Tuning a nanobody against a STAS-like protein

The target is a STAS-like domain-containing protein from Paenibacillus, or possibly a single domain of it.

Target sequence: MEIKIQNIVGDNCITREDGQKVYELIFPLLQRKDVVTLDFNNIGVFTSPFLNSAIGPLFKDFSREELREQLLFVNINSVGKSLMKIVIENSSRYYSDEKFRKVHDDILSENEDDGEEN

The site centres on the target's Leu71 to Val74 strand and the loop after it, flanked by helices bearing Arg64, Arg68, Glu69, Lys81, Met84, Lys85 and Ile88. The binder is a nanobody, numbered sequentially along its chain.

Starting nanobody: QVQLQESGGGLVQAGGSLRLSCAASGGIFSSRIMGWFRQAPGKEREFVAASPRSGGSTYYADSVRGRFTISRDNAKNTVYLEMNSLKPEDTAVYYCAAENEWFPILNDADQYGFWGQGTQVTVSS

A model of the two together, with the target as the first chain:
Amino acid sequence: MEIKIQNIVGDNCITREDGQKVYELIFPLLQRKDVVTLDFNNIGVFTSPFLNSAIGPLFKDFSREELREQLLFVNINSVGKSLMKIVIENSSRYYSDEKFRKVHDDILSENEDDGEEN
Amino acid sequence: QVQLQESGGGLVQAGGSLRLSCAASGGIFSSRIMGWFRQAPGKEREFVAASPRSGGSTYYADSVRGRFTISRDNAKNTVYLEMNSLKPEDTAVYYCAAENEWFPILNDADQYGFWGQGTQVTVSS
């Protein structure tokens, strides 16, 4: 399935609110195991708040491997490429570490250990 | 290190068909997006088709949609481009490419880090 981002958010990918619109649209498609291609044609401006809201939270519920196979991109400009790479790398690392940390903390908390929160 | 070798190019009459093959070596073929690009004399290299790792939808440039089919055989580490209803405008060197990053921009050559040497396709009228 191809989704033209311009039709959802207009000419610019700026706000966290618009990023959340994109997230809410693609999340159920990914849950159904659809392959989703995001088309950024005619998008002039990208921001980190937008991409963090649109893409970042996907790593909470989908593995890196699942997203690599299901979430594809076309027509993204050079600024968007750079920001997207950073967002994906940070989100993938954060949620991978969070899942490990949560499992470890749950075990320690059940045993009354000193699992300090950071 | 991924190495790519194209084959199957040649001279064909307009309306004809041709099948390109691209054999990959160096390991992790099944985990990579594979693509075909082409370059006509005096023109910039352009995107033709991309095959996701597995089970995903293929993506085509508008100029070839419905005429070309990309496919892959992960057991043989090979990607194919079946070209039907060929036109003189399809004359170009065709390059096989493999992604070097996990989040590929399918139609952006910069996101492909491994390239074959190319195979010539010439379509005569």

Every structure and outcome here is a prediction, with no binding experiment behind it. Each trial makes swaps in the parent, the best design so far.

What happens with S57T in CDR2 and N100D, W102F and F103I in CDR3? The design is predicted to bind more tightly and becomes the parent. Phe102 keeps tryptophan's contact with the target's Arg64 and Ile88 but gives up Phe59, Leu67 and Arg68. Ile103 adds the target's Lys85 to Phe73, Met84 and Ile88. Thr57 only grazes the target and Asp100 makes no lasting contact. Smaller hydrophobic side chains may fit better here, but no swap can be credited alone.

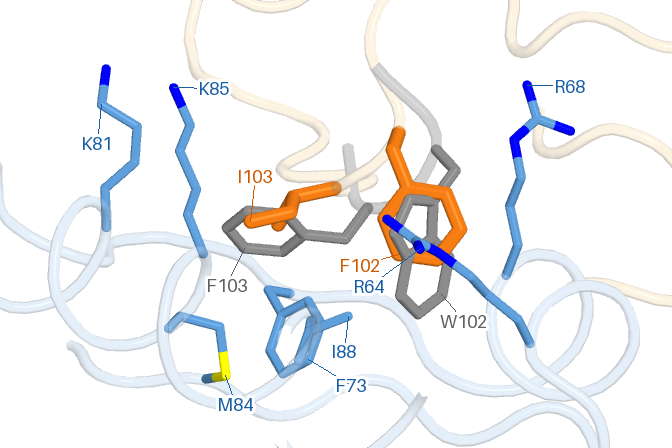
F103I and W102F near the target's Arg64, Phe73, Met84 and Ile88, with old side chains gray, new ones orange and target residues blue. In every panel, a dashed line is a polar contact in that particular model; a bond that most other predictions lack is treated as absent in the text.

How do S31R in CDR1 and E99L, F102L and I105P in CDR3 fare? The design is far less likely to bind, by the model, and cannot be placed reliably. Leucine cannot keep Glu99's salt bridge to the target's Arg68, and the other CDR3 swaps alter hydrophobic contacts, so several causes are plausible.

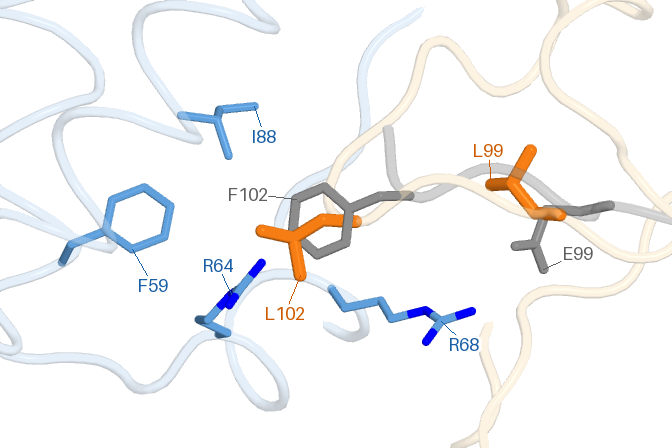
F102L and E99L with the target's Phe59, Arg64, Arg68 and Ile88.

What does P104A do by itself in CDR3? The modelled interaction gets much weaker. Alanine keeps the backbone hydrogen bond to the target's Phe73 but loses proline's packing against Leu72 and Phe73, and contacts gained elsewhere do not compensate. The ring probably both fills this spot and stiffens the loop.

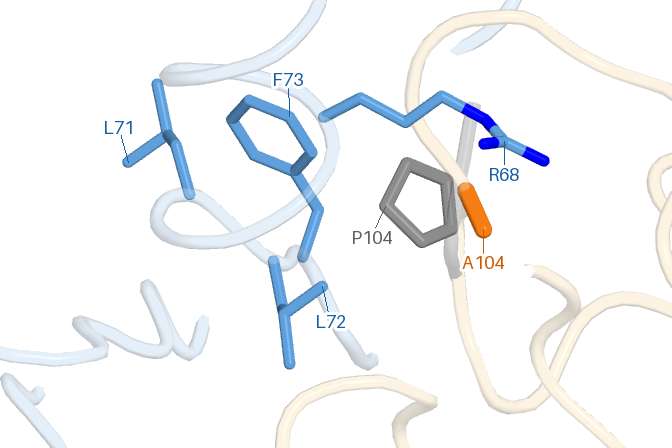
P104A beside the target's Leu72 and Phe73.

What about T57A, F102V, P104R and L106I together? This is a much poorer predicted binder, with no dependable placement. In the parent, Pro104 and Leu106 both hydrogen-bond through their backbones to the target's Phe73. Losing the proline and adding a beta-branched isoleucine may upset that pairing, though the swaps cannot be separated.

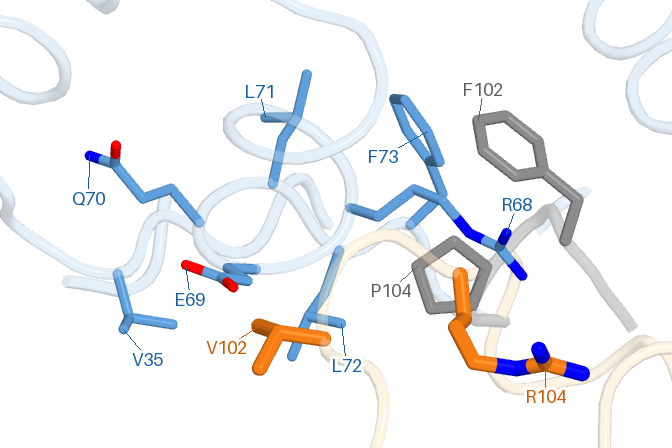
P104R and F102V with the target's Arg68, Leu72 and Phe73.

What comes of G56M, E101Y, I103T and P104S? The design is expected to be a weaker binder. Tyr101 gains the target's Lys85 and Ser104 hydrogen-bonds to the backbone of its Arg68, while Met56 finds no partner. However, Thr103 only brushes the target's Met84, Lys85 and Ile88, and both 103 and 104 stop packing against Phe73. The new contacts seem not to repay the lost hydrophobic ones.

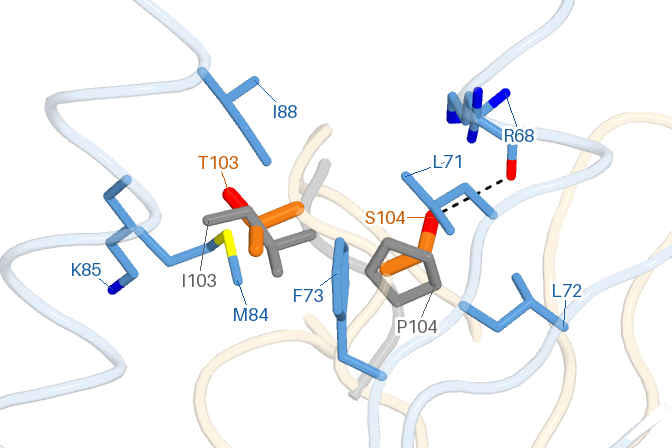
P104S and I103T with the target's Arg68, Phe73, Met84 and Ile88.

How does I105Y alone turn out? It is predicted to bind far more weakly, and its position on the target becomes uncertain. Ile105 nestles among the target's Phe73, Ile76 and Lys81, a space probably too tight for tyrosine's ring.

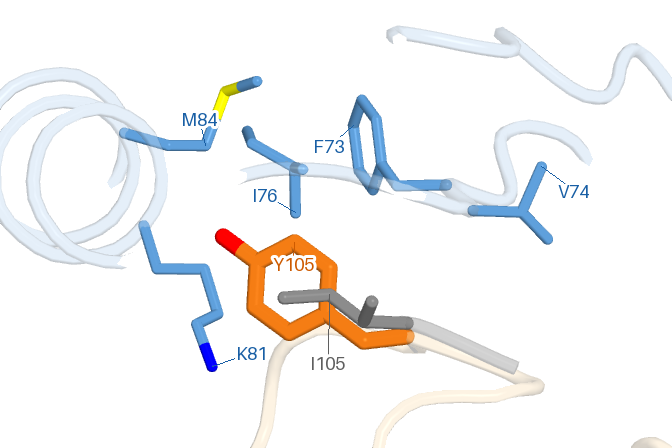
I105Y among the target's Phe73, Ile76 and Lys81.

What follows from G55Q, E101D, P104F and N107K? The modelled interaction gets much weaker, leaving no trustworthy arrangement. Pro104's ring goes, as does the Asn107 amide from a residue that hydrogen-bonds to the target's Asn75. Either could matter more than positions 55 and 101, which make little or no contact.

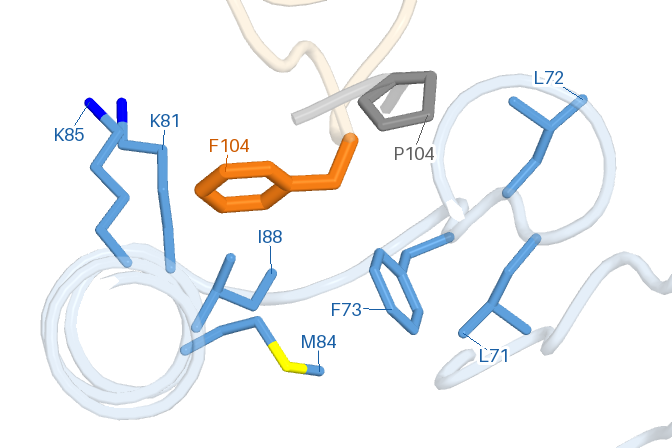
P104F near the target's Leu72 and Phe73.

What is the effect of Y59E in CDR2? The nanobody is far less likely to bind, by the model, and no longer docks convincingly. Tyr59 lies against the target's Val74 and Glu2. Glutamate removes that aromatic surface and may also be repelled by Glu2.

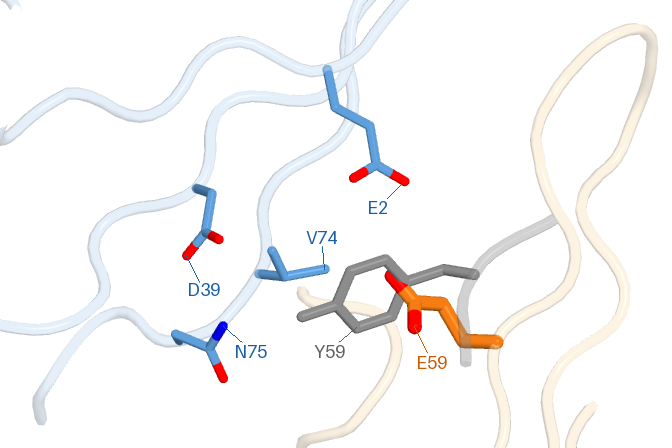
Y59E near the target's Glu2 and Val74.

What does I33T do in CDR1? Predicted binding is about the same, and the parent stays. Ile33 merely skims the target's Leu72, so threonine's loss of that contact appears to cost little.

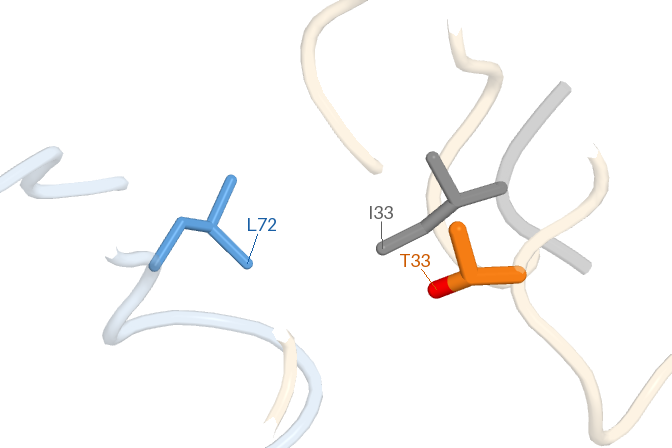
I33T beside the target's Leu72.

How do R53Y, Y59Q, P104T and I105V work out? The design is expected to be a much weaker binder, and the model cannot settle on a complex. Tyrosine cannot form Arg53's salt bridge with the target's Glu69, and the other swaps alter residues lying along the target's strand. The blame may be shared.

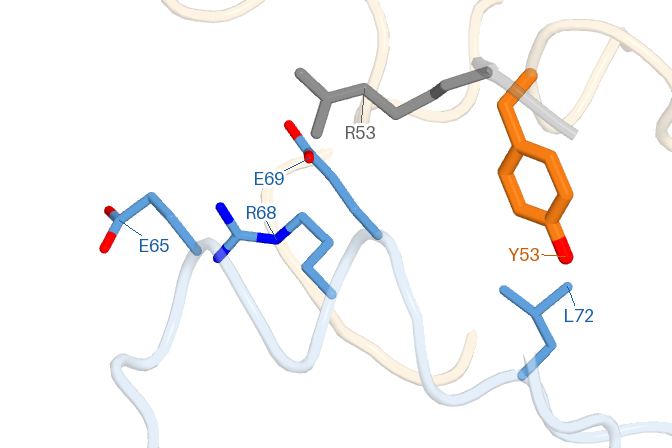
R53Y with the target's Glu65, Arg68 and Glu69.

What happens with D108N in CDR3? It is predicted to bind more weakly. Asp108 forms a salt bridge with the target's Lys81, whereas asparagine only grazes Ile76. The two side chains are nearly the same shape, which points to the charge as what counts.

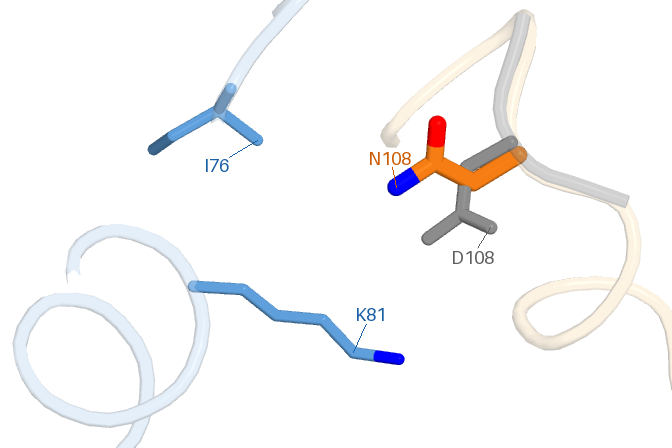
D108N with the target's Ile76 and Lys81.

What about combining R53E, Y59I, I103L and N107M? The result is a far poorer predicted binder with no reliable placement. Glu53 would face a like charge in the target's Glu69, and methionine lacks Asn107's amide for bonding to the target's Asn75. The milder I103L cannot be judged in this company.

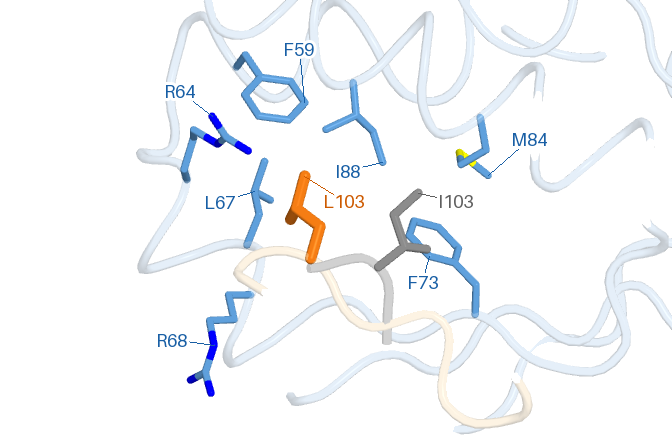
I103L among the target's Phe73, Met84 and Ile88.

Where do R53H, T57V, Y59F and D110W lead? The modelled interaction gets much weaker. His53 hydrogen-bonds to the backbone of the target's Arg68 but loses the salt bridge to Glu69, and Trp110 loses aspartate's bridge to the target's Lys81. Phe59 keeps the target's Val74 but not Glu2, while Val57 drifts out of contact. The missing charge pairs are a likely cause, though not an isolated one.

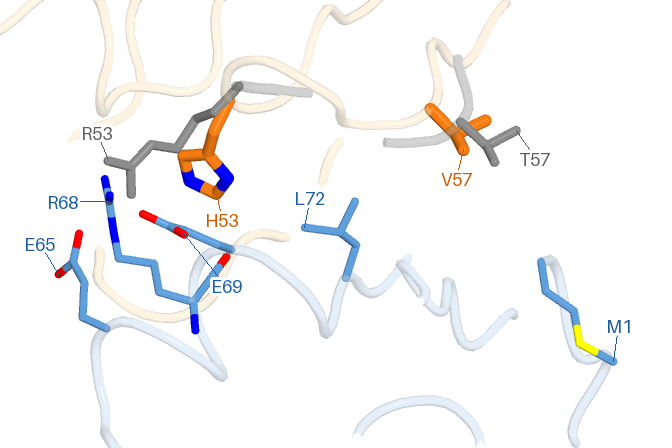
R53H and T57V with the target's Met1, Arg68 and Glu69.

How does I105V fare on its own? It is expected to be a weaker binder. Valine, one carbon shorter, still meets the target's Phe73 and Ile76 but no longer reaches Lys81. Taken with the tyrosine result, this suggests a space sized for isoleucine.

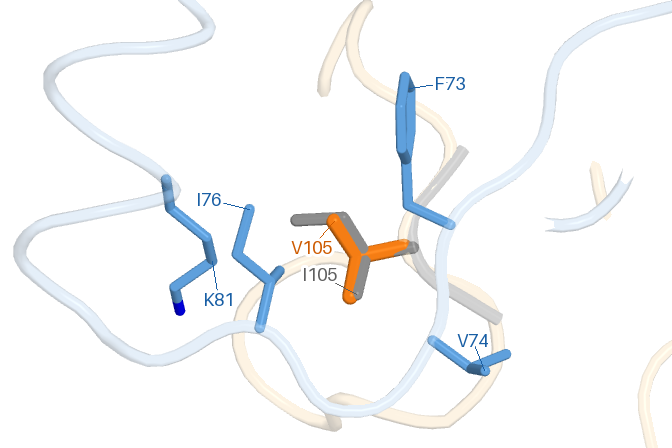
I105V with the target's Phe73, Ile76 and Lys81.

What does G55N do in CDR2? The modelled interaction is essentially unchanged, and the parent is kept. Neither residue engages the target. The binder's Tyr59 also slips away from the target's Glu2, so that contact seems dispensable.

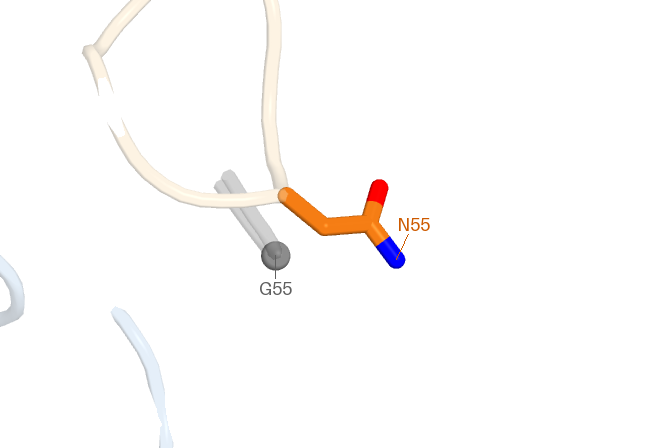
G55N, with no target residue close enough to draw.

What comes of E101S in CDR3? The design is more likely to bind, by the model, and becomes the parent. Serine, like glutamate, only brushes the target's Arg68, and the binder's Tyr59 loses the target's Glu2. These contacts do not explain the gain.

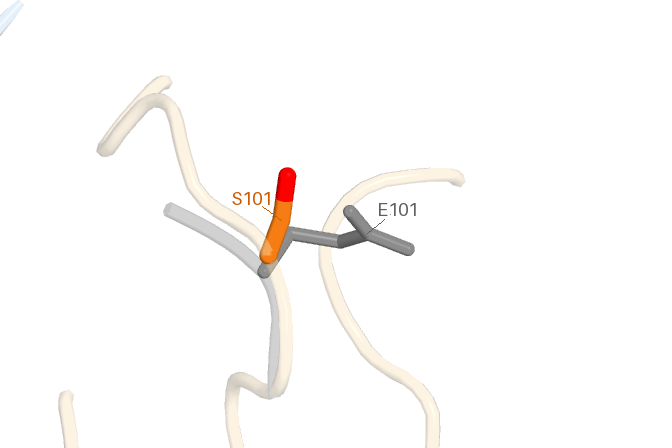
E101S, with no target residue close enough to draw.

How do Y59L, S101Y, F102R and I103F turn out? The design is predicted to bind far more weakly, and its docking is uncertain. Arg102 would bring a positive charge beside the target's Arg64, where phenylalanine sat against Ile88 and Glu89. Tyr59's ring also leaves the target's Val74, so no single cause is established.

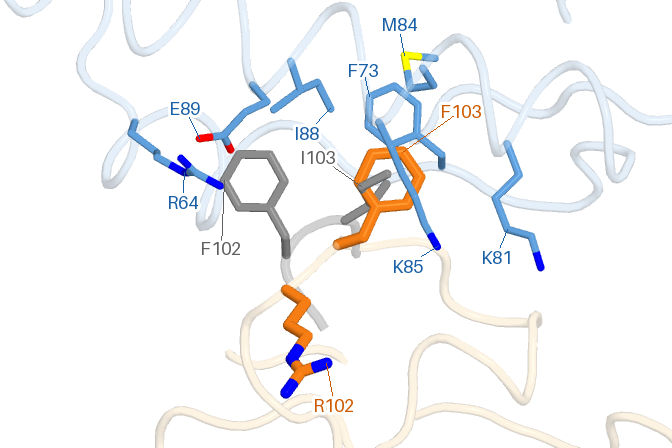
I103F and F102R with the target's Arg64, Phe73, Met84 and Ile88.

The best design overall carries S57T, N100D, E101S, W102F and F103I. It is a far better predicted binder than the start, with a confidently modelled interface.

Final nanobody: QVQLQESGGGLVQAGGSLRLSCAASGGIFSSRIMGWFRQAPGKEREFVAASPRSGGTTYYADSVRGRFTISRDNAKNTVYLEMNSLKPEDTAVYYCAAEDSFIPILNDADQYGFWGQGTQVTVSS

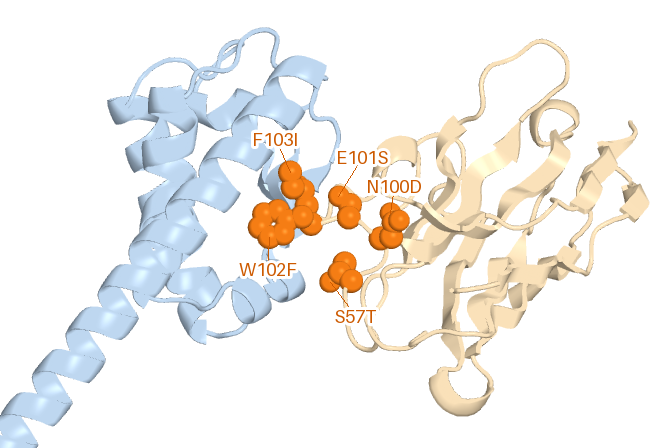
The whole final complex, with the target pale blue, the binder pale orange and side chains that differ from the start as orange spheres.

The predictions favor a CDR3 that pairs backbone to backbone with the target's Phe73 through Pro104 and Leu106, with a snug Ile105 alongside. Single swaps support proline at 104, isoleucine at 105, aspartate at 108 facing the target's Lys81, tyrosine at 59 over its Val74, and serine rather than glutamate at 101.

On less direct evidence, they favor hydrophobic Phe102 and Ile103 against the target's helices, Asn107 bonding to its Asn75, and complementary charges: binder Arg53 to target Glu69, Glu99 to Arg68, and Asp110 to Lys81. Binder positions 33 and 55 tolerate the swaps tried. The changes to avoid are removing the proline, resizing Ile105, putting an acid at 59 and breaking the salt bridges.